Client: Which surface of the target does this minibinder cover?

Consultant: It covers a largely hydrophobic helical face and the neighbouring strands of a Mycobacteriales protein annotated as "Twin-arginine translocation pathway signal", possibly shown here as a single domain. All structures and outcomes we discuss come from computational modelling, not from experiment.

Client: This is the target sequence: MAAAGTAYATVYRDDVATSAESAHDVVAAADDGTVALLSYSPKSLDADLAKGQSHLTGQFLTYYKEFTTKVVKPAATENNVETKAQVIRSAVSRLSADDAQVLSFVNQSTTSKTKPEPELTSSSVKISLQRVNGEWLISSFDPV

The starting binder reads: QEEEEEEELEELAARLARALMSGDFEEFEEAFEEAKEEVENDEEADFLEFTLKFARLFFPGLFQ

Predicted structure:
């Protein structure tokens, strides 16, 4: 009873206190961050990975830095991997004053040394965002 | 302690990177399972889950 009432009051009040402007900002941050996270090319790899980092916060940022520096960069360079992401559709599934979730459908077009013809892939992802110093940053990115 | 934990993550990442550089996702999964048996703390376990989750997203066309 109390836990359910507290959750309702928190979610309902936050939704009322957060405007369509906040929902628009959250979707834009999720879309921009998703494209930045899942797009890179050998020509601009360092810049692309740094751009992805700039959209992130928390422990996710820490793991992203390690993963991209130590795994993605060597492998993408060795195999000449290029991928571009496009958000097809996204929608806010939860919105509060400092936390949000967005469900997104994302397409990627990828080429590599051994597969020079573009391959299209699609993913569904749940994106969690936190508001840090007035900015919405991605705190988790979970395929669904 | 922090520096030691960072070096352990770097070694783990390097092992997984070498497997991915082979271009064989099945070899990556095998290296992942071996690394999973060697996990000694929550940070290593979380990083392994992160890496498995994102390898297919970051290299979607690289593997058969």
């Amino acid at each position: 009873m109390a836990a359910a009432g507290t959750a309702y009051a928190t979610v309902y009040r936050d939704d009322v206190a957060t405007s369509a402007e906040s929902a628009h900002d959250v979707v834009a941050a999720a879309d921009d961050g998703t494209v930045a996270l899942l797009s890179y090319s050998p020509k601009s790899l360092d810049a692309d990975l740094a751009k992805g980092q700039s959209h992130l916060t928390g422990q996710f940022l820490t793991y992203y830095k390690e993963f991209t520096t130590k795994v993605v960069k060597p492998a993408a360079t060795e195999n000449n991997v290029e991928t571009k992401a496009q958000v097809i559709r996204s929608a806010v599934s939860r919105l509060s004053a400092d936390d949000a979730q967005v469900l997104s459908f994302v397409n990627q077009s990828t080429t590599s040394k051994t597969k020079p013809e573009p391959e299209l892939t699609s993913s569904s992802v749940k994106i969690s965002l936190q508001r840090v110093n007035g900015e919405w940053l991605i705190s988790s990115f979970d395929p669904v | 302690q922090e520096e030691e934990e960072e070096e352990e993550l770097e070694e783990l990442a390097a092992r997984l990177a070498r497997a991915l550089m082979s271009g064989d996702f099945e070899e990556f999964e095998e290296a992942f399972e071996e690394a999973k048996e060697e996990v000694e703390n929550d940070e290593e376990a979380d990083f392994l889950e992160f890496t498995l989750k994102f390898a297919r997203l970051f290299f979607p066309g690289l593997f058969q």

What does p.Lys36Met do in the binder's second helix?

Consultant: Lys36 has no lasting contact with the target, and predicted binding is unchanged. Methionine makes none either, so the parent sequence stays.

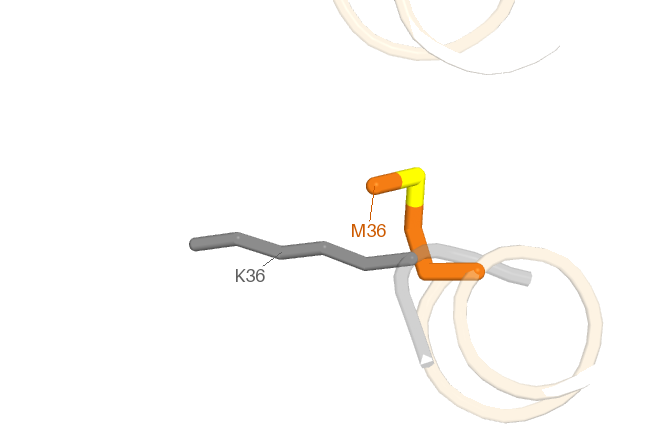
The p.Lys36Met site has no target residue near enough to draw; close-ups show old side chains in gray, new ones in orange and target residues in blue. Each close-up shows one of several predicted models, with close polar atoms joined by dashes; the text counts only contacts that most of the models share.

Client: And p.Ala31Tyr, in the same helix?

Consultant: Ala31 is also off the interface. This variant leaves predicted binding unchanged and is set aside. Even the much larger ring finds no steady partner on the target.

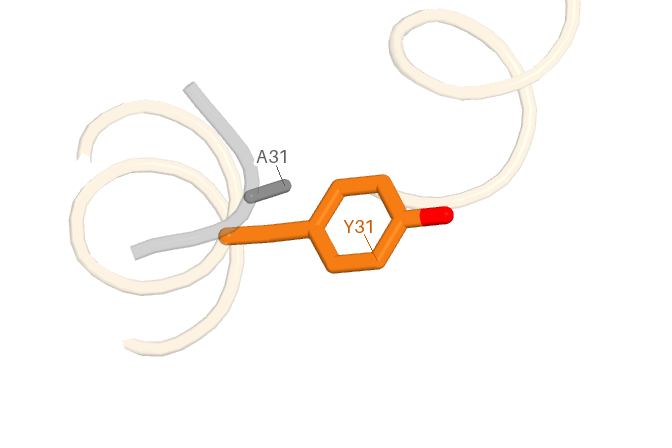
The p.Ala31Tyr site, with no target residue within drawing range.

Client: What about p.Met21Ser, in the first helix?

Consultant: Met21 lies against the target's Pro74, Ala75 and Glu78. Predicted binding is improved, so this becomes the parent sequence. Serine keeps the Ala75 and Glu78 contacts and adds a hydrogen bond, involving backbone, to target Asn79. A small polar residue probably suits this polar helix end.

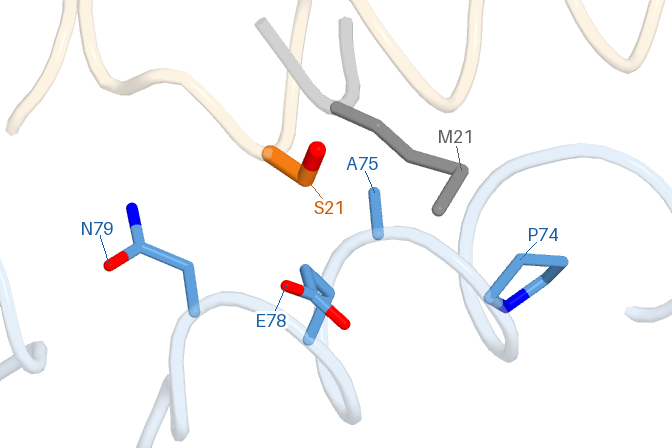
The p.Met21Ser mutation beside target Pro74, Ala75, Glu78 and Asn79.

Client: How does p.Ala13Val compare?

Consultant: Ala13, in the first helix, rests against target Lys70. With valine, predicted binding is unchanged, and alanine stays. Valine only grazes target Lys70 and Val71, while binder Ala17 loses touch with target Pro74, so the added bulk seems to buy nothing.

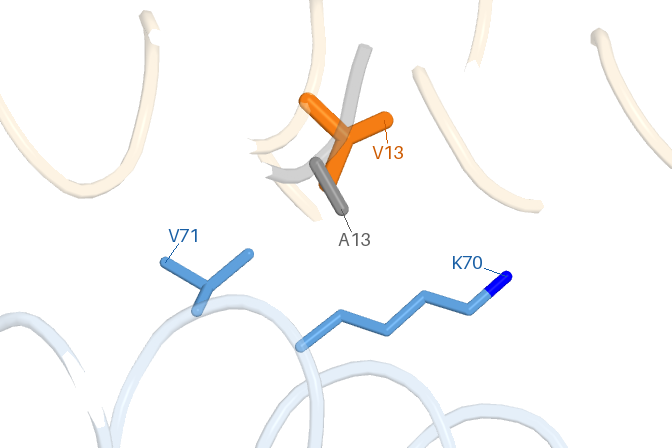
The p.Ala13Val mutation beside target Lys70 and Val71.

Client: What happens with p.Lys53Tyr/p.Phe59Leu?

Consultant: Lys53, in the third helix, forms a salt bridge with target Asp142 and touches Pro143. Phe59, in the following loop, contacts target Val72, Ala75, Ala76 and Val81. Predicted binding is reduced, and the pair is dropped. The variant cannot be placed reliably, so its contacts are unknown and neither mutation can be singled out.

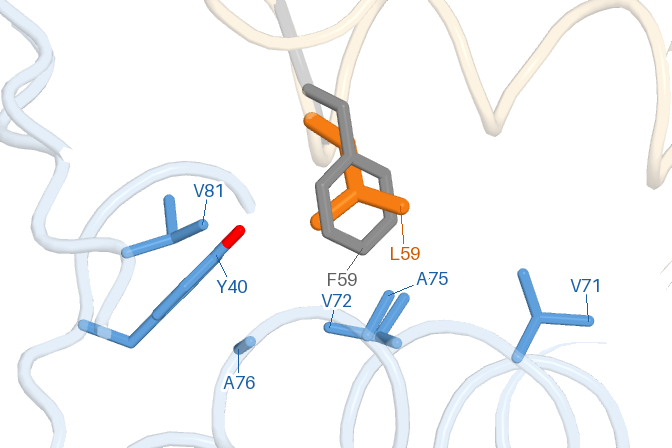
The p.Phe59Leu mutation among target Tyr40, Val71, Val72, Ala75, Ala76 and Val81.

Client: And p.Phe25Tyr?

Consultant: Phe25 sits in the second helix without a steady target contact. The variant shows improved predicted binding and becomes the parent sequence. Tyrosine has no such contact either, though binder Glu10, Phe58 and Gln64 gain contacts with target Lys70, Thr68 and Glu119, respectively. Any effect of the hydroxyl is presumably indirect.

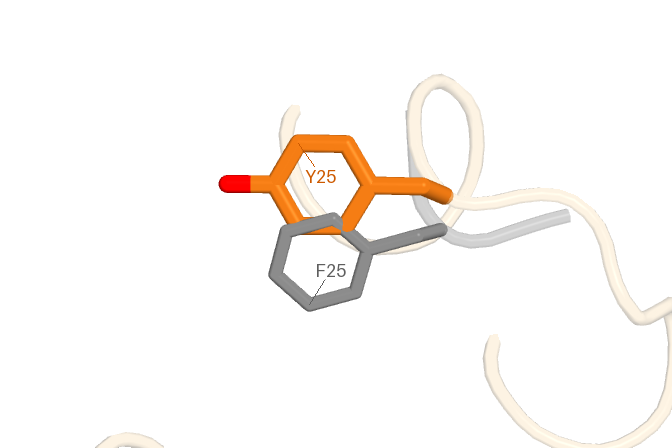
The p.Phe25Tyr site, with no target residue near enough to show.

Client: What does p.Phe50Gln/p.Phe54Met do to the third helix?

Consultant: Phe50 touches target Phe60, Tyr63, Tyr64 and Phe67, while Phe54 touches target Phe60, Phe67 and Phe141. Predicted binding is improved, and both mutations are carried forward. Gln50 touches only Tyr63, while Met54 keeps its predecessor's partners and adds Tyr63. Binder Thr51 gains hydrogen bonds to that tyrosine, although binder Asp46 lets go of it and Glu10 loses its salt bridge to target Lys70. Replacing two rigid rings may let the helix settle better, but neither mutation can take the credit alone.

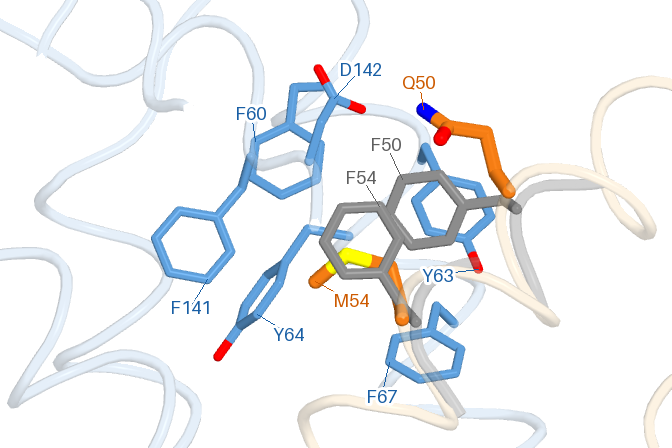
The p.Phe50Gln/p.Phe54Met pair facing target Phe60, Tyr63, Tyr64, Phe67 and Phe141.

Client: How about p.Leu20Phe?

Consultant: Leu20, in the first helix, just brushes target Val71, Ala75 and Asn79. Here predicted binding is sharply reduced, so leucine stays. The ring reaches target Asn79 and Val81, but binder Ala13 and Ala17 lose their contacts with target Lys70, Val71 and Pro74. The larger residue may lever the helix away.

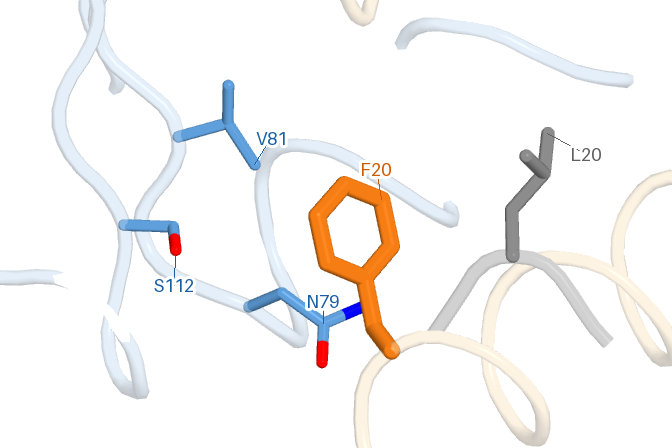
The p.Leu20Phe mutation near target Asn79, Val81 and Ser112, with the old binder superimposed on the new pose.

Client: What of p.Asp46Glu?

Consultant: In the current parent sequence, Asp46 in the third helix has no steady target contact. Glutamate gives improved predicted binding and is kept. It has no steady partner either, so contacts don't explain the gain, though glutamate generally suits helices better than aspartate.

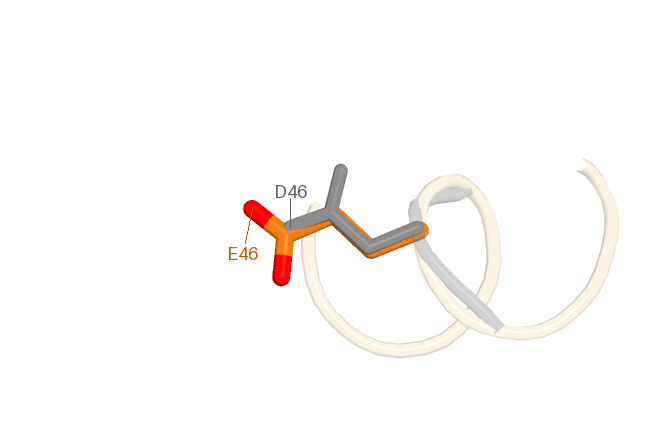
The p.Asp46Glu site, with no target residue close enough to draw.

Client: And p.Thr51Met, further along that helix?

Consultant: Thr51 hydrogen-bonds to target Tyr63 and touches Phe67. Predicted binding is greatly reduced, and threonine is retained. Methionine still touches Phe67, but the hydrogen bonds vanish and the first helix's contacts rearrange. A small hydroxyl-bearing side chain probably helps position the binder here.

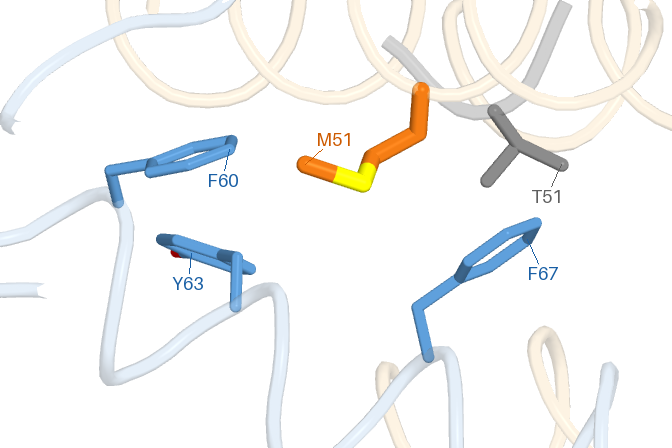
The p.Thr51Met mutation beside target Phe60, Tyr63 and Phe67.

Client: What does p.Glu10Leu change?

Consultant: Glu10, in the first helix, lies against target Lys70 and in this parent sequence again forms a salt bridge with it. The mutation leads to reduced predicted binding and is not kept. Leucine still touches the lysine but cannot pair with its charge, which likely accounts for the loss.

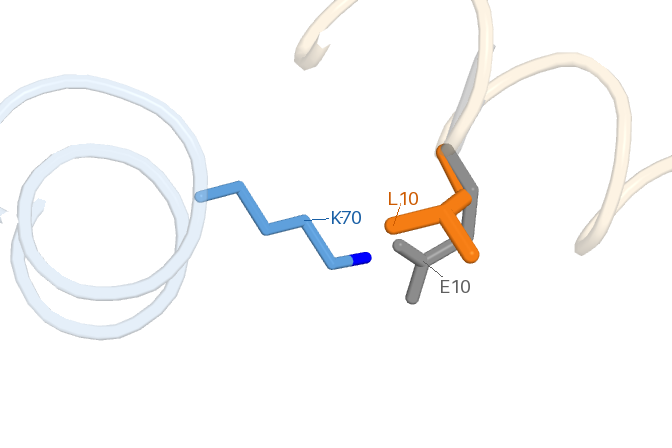
The p.Glu10Leu mutation beside target Lys70.

Client: How does p.Phe47Leu fare?

Consultant: Phe47, in the third helix, spans target Tyr63, Glu66 and Val71. With leucine, predicted binding is much reduced, so the ring stays. Leucine reaches only Tyr63; binder Ser21 also loses target Ala75, and binder Met54 loses target Phe141. The ring's breadth seems to steady the wider interface.

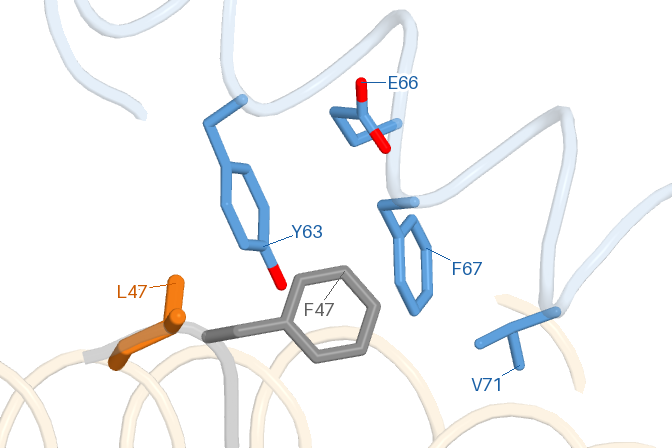
The p.Phe47Leu mutation near target Tyr63, Glu66, Phe67 and Val71.

Client: And p.Phe58Trp?

Consultant: Phe58, at the end of the third helix, nestles among target Leu37, Leu38, Tyr40, Tyr64, Phe67 and Val72, with a backbone hydrogen bond to Tyr40. Predicted binding is strongly reduced, and the parent sequence stands. Yet tryptophan keeps all of these, reaches target Phe141 and hydrogen-bonds to the Leu37 backbone. The contacts don't explain the loss; perhaps the larger ring strains the pocket.

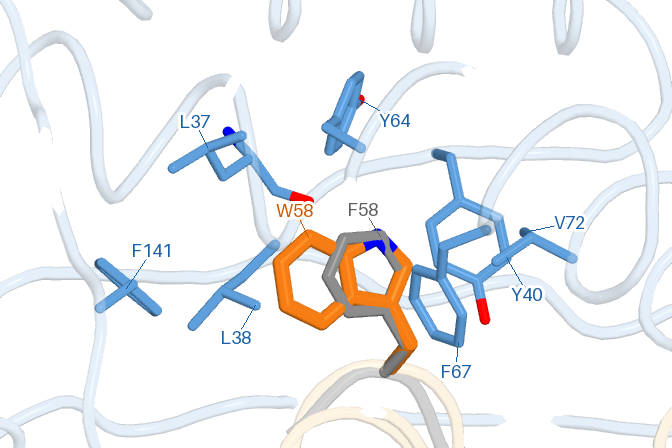
The p.Phe58Trp mutation among target Leu37, Leu38, Tyr40, Tyr64, Phe67, Val72 and Phe141.

Client: What about p.Lys53Ile?

Consultant: Lys53 still pairs with target Asp142 and touches Pro143. This variant has greatly reduced predicted binding and is discarded. Isoleucine keeps Pro143 but loses the salt bridge, and binder Met54 slips off target Phe141. The positive charge probably matters, consistent with the earlier variant carrying tyrosine here.

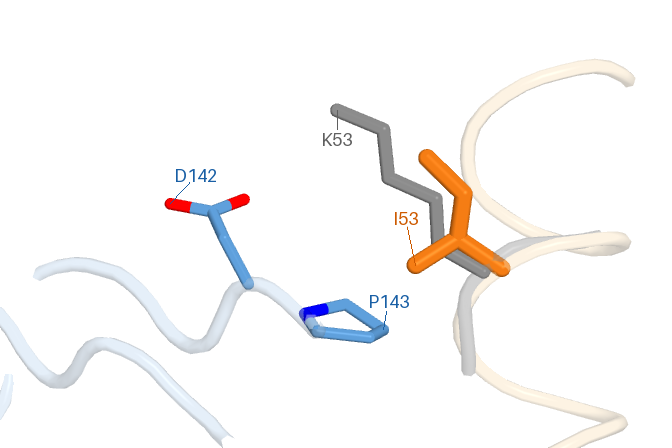
The p.Lys53Ile mutation beside target Asp142 and Pro143.

Client: What comes of p.Ala17Gly?

Consultant: Ala17, in the first helix, sits against target Val71 and Pro74. Predicted binding is sharply reduced, so alanine remains. Glycine only skims target Lys70, Val71 and Ala75, although binder Leu20 gains a contact with Ala75. Removing the methyl group likely costs both a snug fit and helix stability.

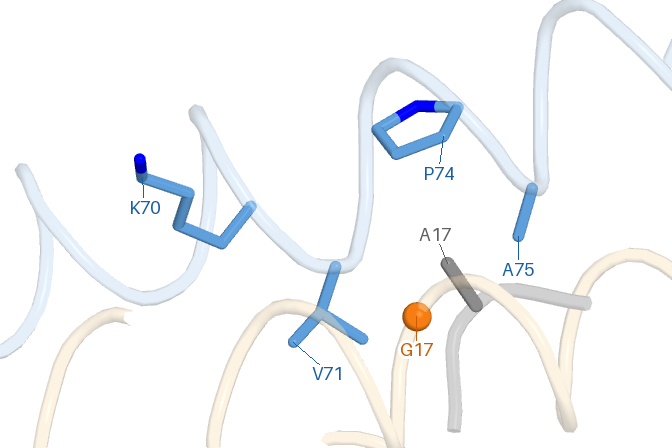
The p.Ala17Gly mutation near target Lys70, Val71, Pro74 and Ala75.

Client: And p.Gln50Leu/p.Thr51Tyr?

Consultant: Gln50 touches target Tyr63, while Thr51 hydrogen-bonds to it and touches Phe67. Together the mutations leave predicted binding much reduced, and neither is kept. Leu50 still meets Tyr63 and Tyr51 meets target Phe67 and Val71, but the hydrogen bonds go, along with first-helix contacts to target Lys70 and Pro74. This echoes methionine at position 51, though Leu50 may contribute.

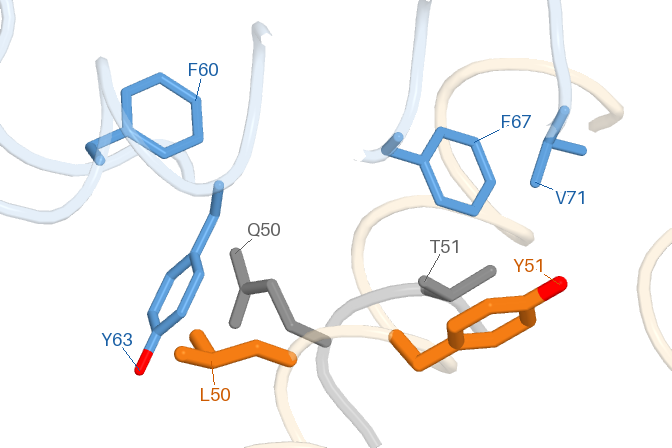
The p.Gln50Leu/p.Thr51Tyr pair near target Phe60, Tyr63, Phe67 and Val71.

Client: What does p.Ala13Ile do?

Consultant: Ala13 still rests on target Lys70. Predicted binding is reduced, and the parent sequence is retained. Isoleucine touches the same lysine, so the contacts offer no clear reason. Since valine was neutral in an earlier parent sequence, there may be only limited room here.

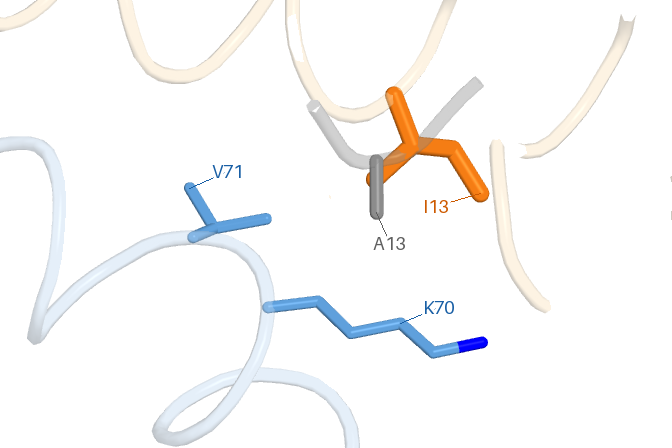
The p.Ala13Ile mutation beside target Lys70 and Val71.

Client: How about p.Ala45Val/p.Phe58Met?

Consultant: Ala45, in the third helix, has no steady target contact, while Phe58 occupies its hydrophobic pocket. The pair gives strongly reduced predicted binding and is dropped. Val45 stays off the interface, and Met58 loses target Leu37 and Leu38 while keeping the other partners. An underfilled pocket is plausible, but the valine's effect cannot be separated.

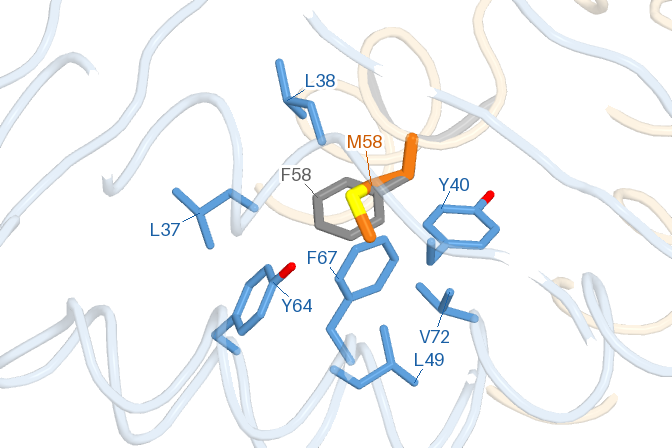
The p.Phe58Met mutation among target Leu37, Leu38, Tyr40, Leu49, Tyr64, Phe67 and Val72.

Client: And p.Phe58Leu?

Consultant: This replaces the same pocket ring on its own. Predicted binding is greatly reduced, so phenylalanine stays. Leucine retains target Leu38, Tyr40 and Phe67 but loses Leu37, Tyr64 and Val72. With larger and smaller replacements both faring poorly, the pocket appears matched to phenylalanine's size and shape.

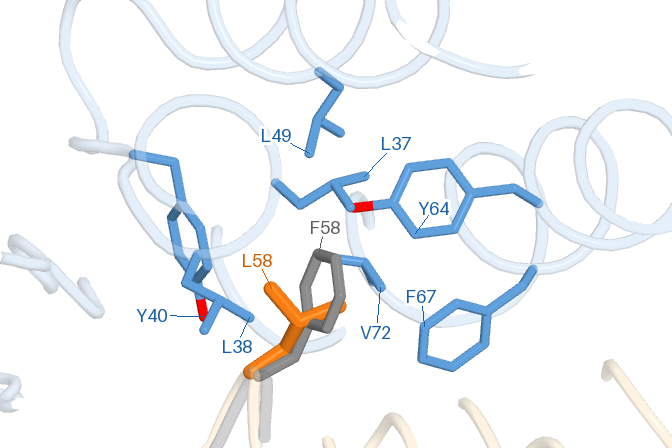
The p.Phe58Leu mutation among target Leu37, Leu38, Tyr40, Leu49, Tyr64, Phe67 and Val72.

Client: Which design is best overall?

Consultant: The one carrying p.Met21Ser/p.Phe25Tyr/p.Asp46Glu/p.Phe50Gln/p.Phe54Met. Its predicted binding is greatly improved over the start, and its interface is modelled with confidence.

Its sequence is: QEEEEEEELEELAARLARALSSGDYEEFEEAFEEAKEEVENDEEAEFLEQTLKMARLFFPGLFQ

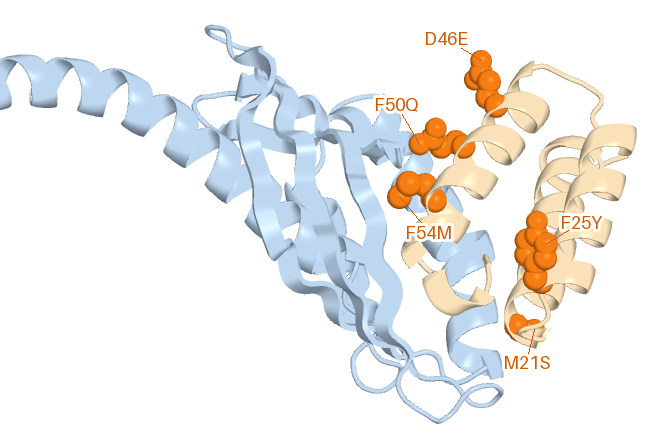
The whole final complex, with the target in pale blue, the binder in pale orange and side chains that differ from the start as orange spheres.

Client: So what does this target want from a binder?

Consultant: The predictions favor a closely fitted hydrophobic centre with charged partners at its edges. On the binder, that means phenylalanine at 58 in the pocket, phenylalanine at 47 across the target helix, and threonine at 51 hydrogen-bonding to target Tyr63. Gln50 and Met54 are favored as a pair. Leu57, Phe59 and Pro60 extend the contact, though none was varied alone.

At the edges, the predictions favor binder Glu10 opposite target Lys70 and binder Lys53 opposite target Asp142. The first helix does best with small residues: Ala13, Ala17 and Ser21. Tyr25 and Glu46 help without steady contact. The predictions argue against extra bulk at 20 or 51, isoleucine at 13, glycine at 17, resizing the rings at 47 or 58, and trading either salt bridge for a hydrophobic contact.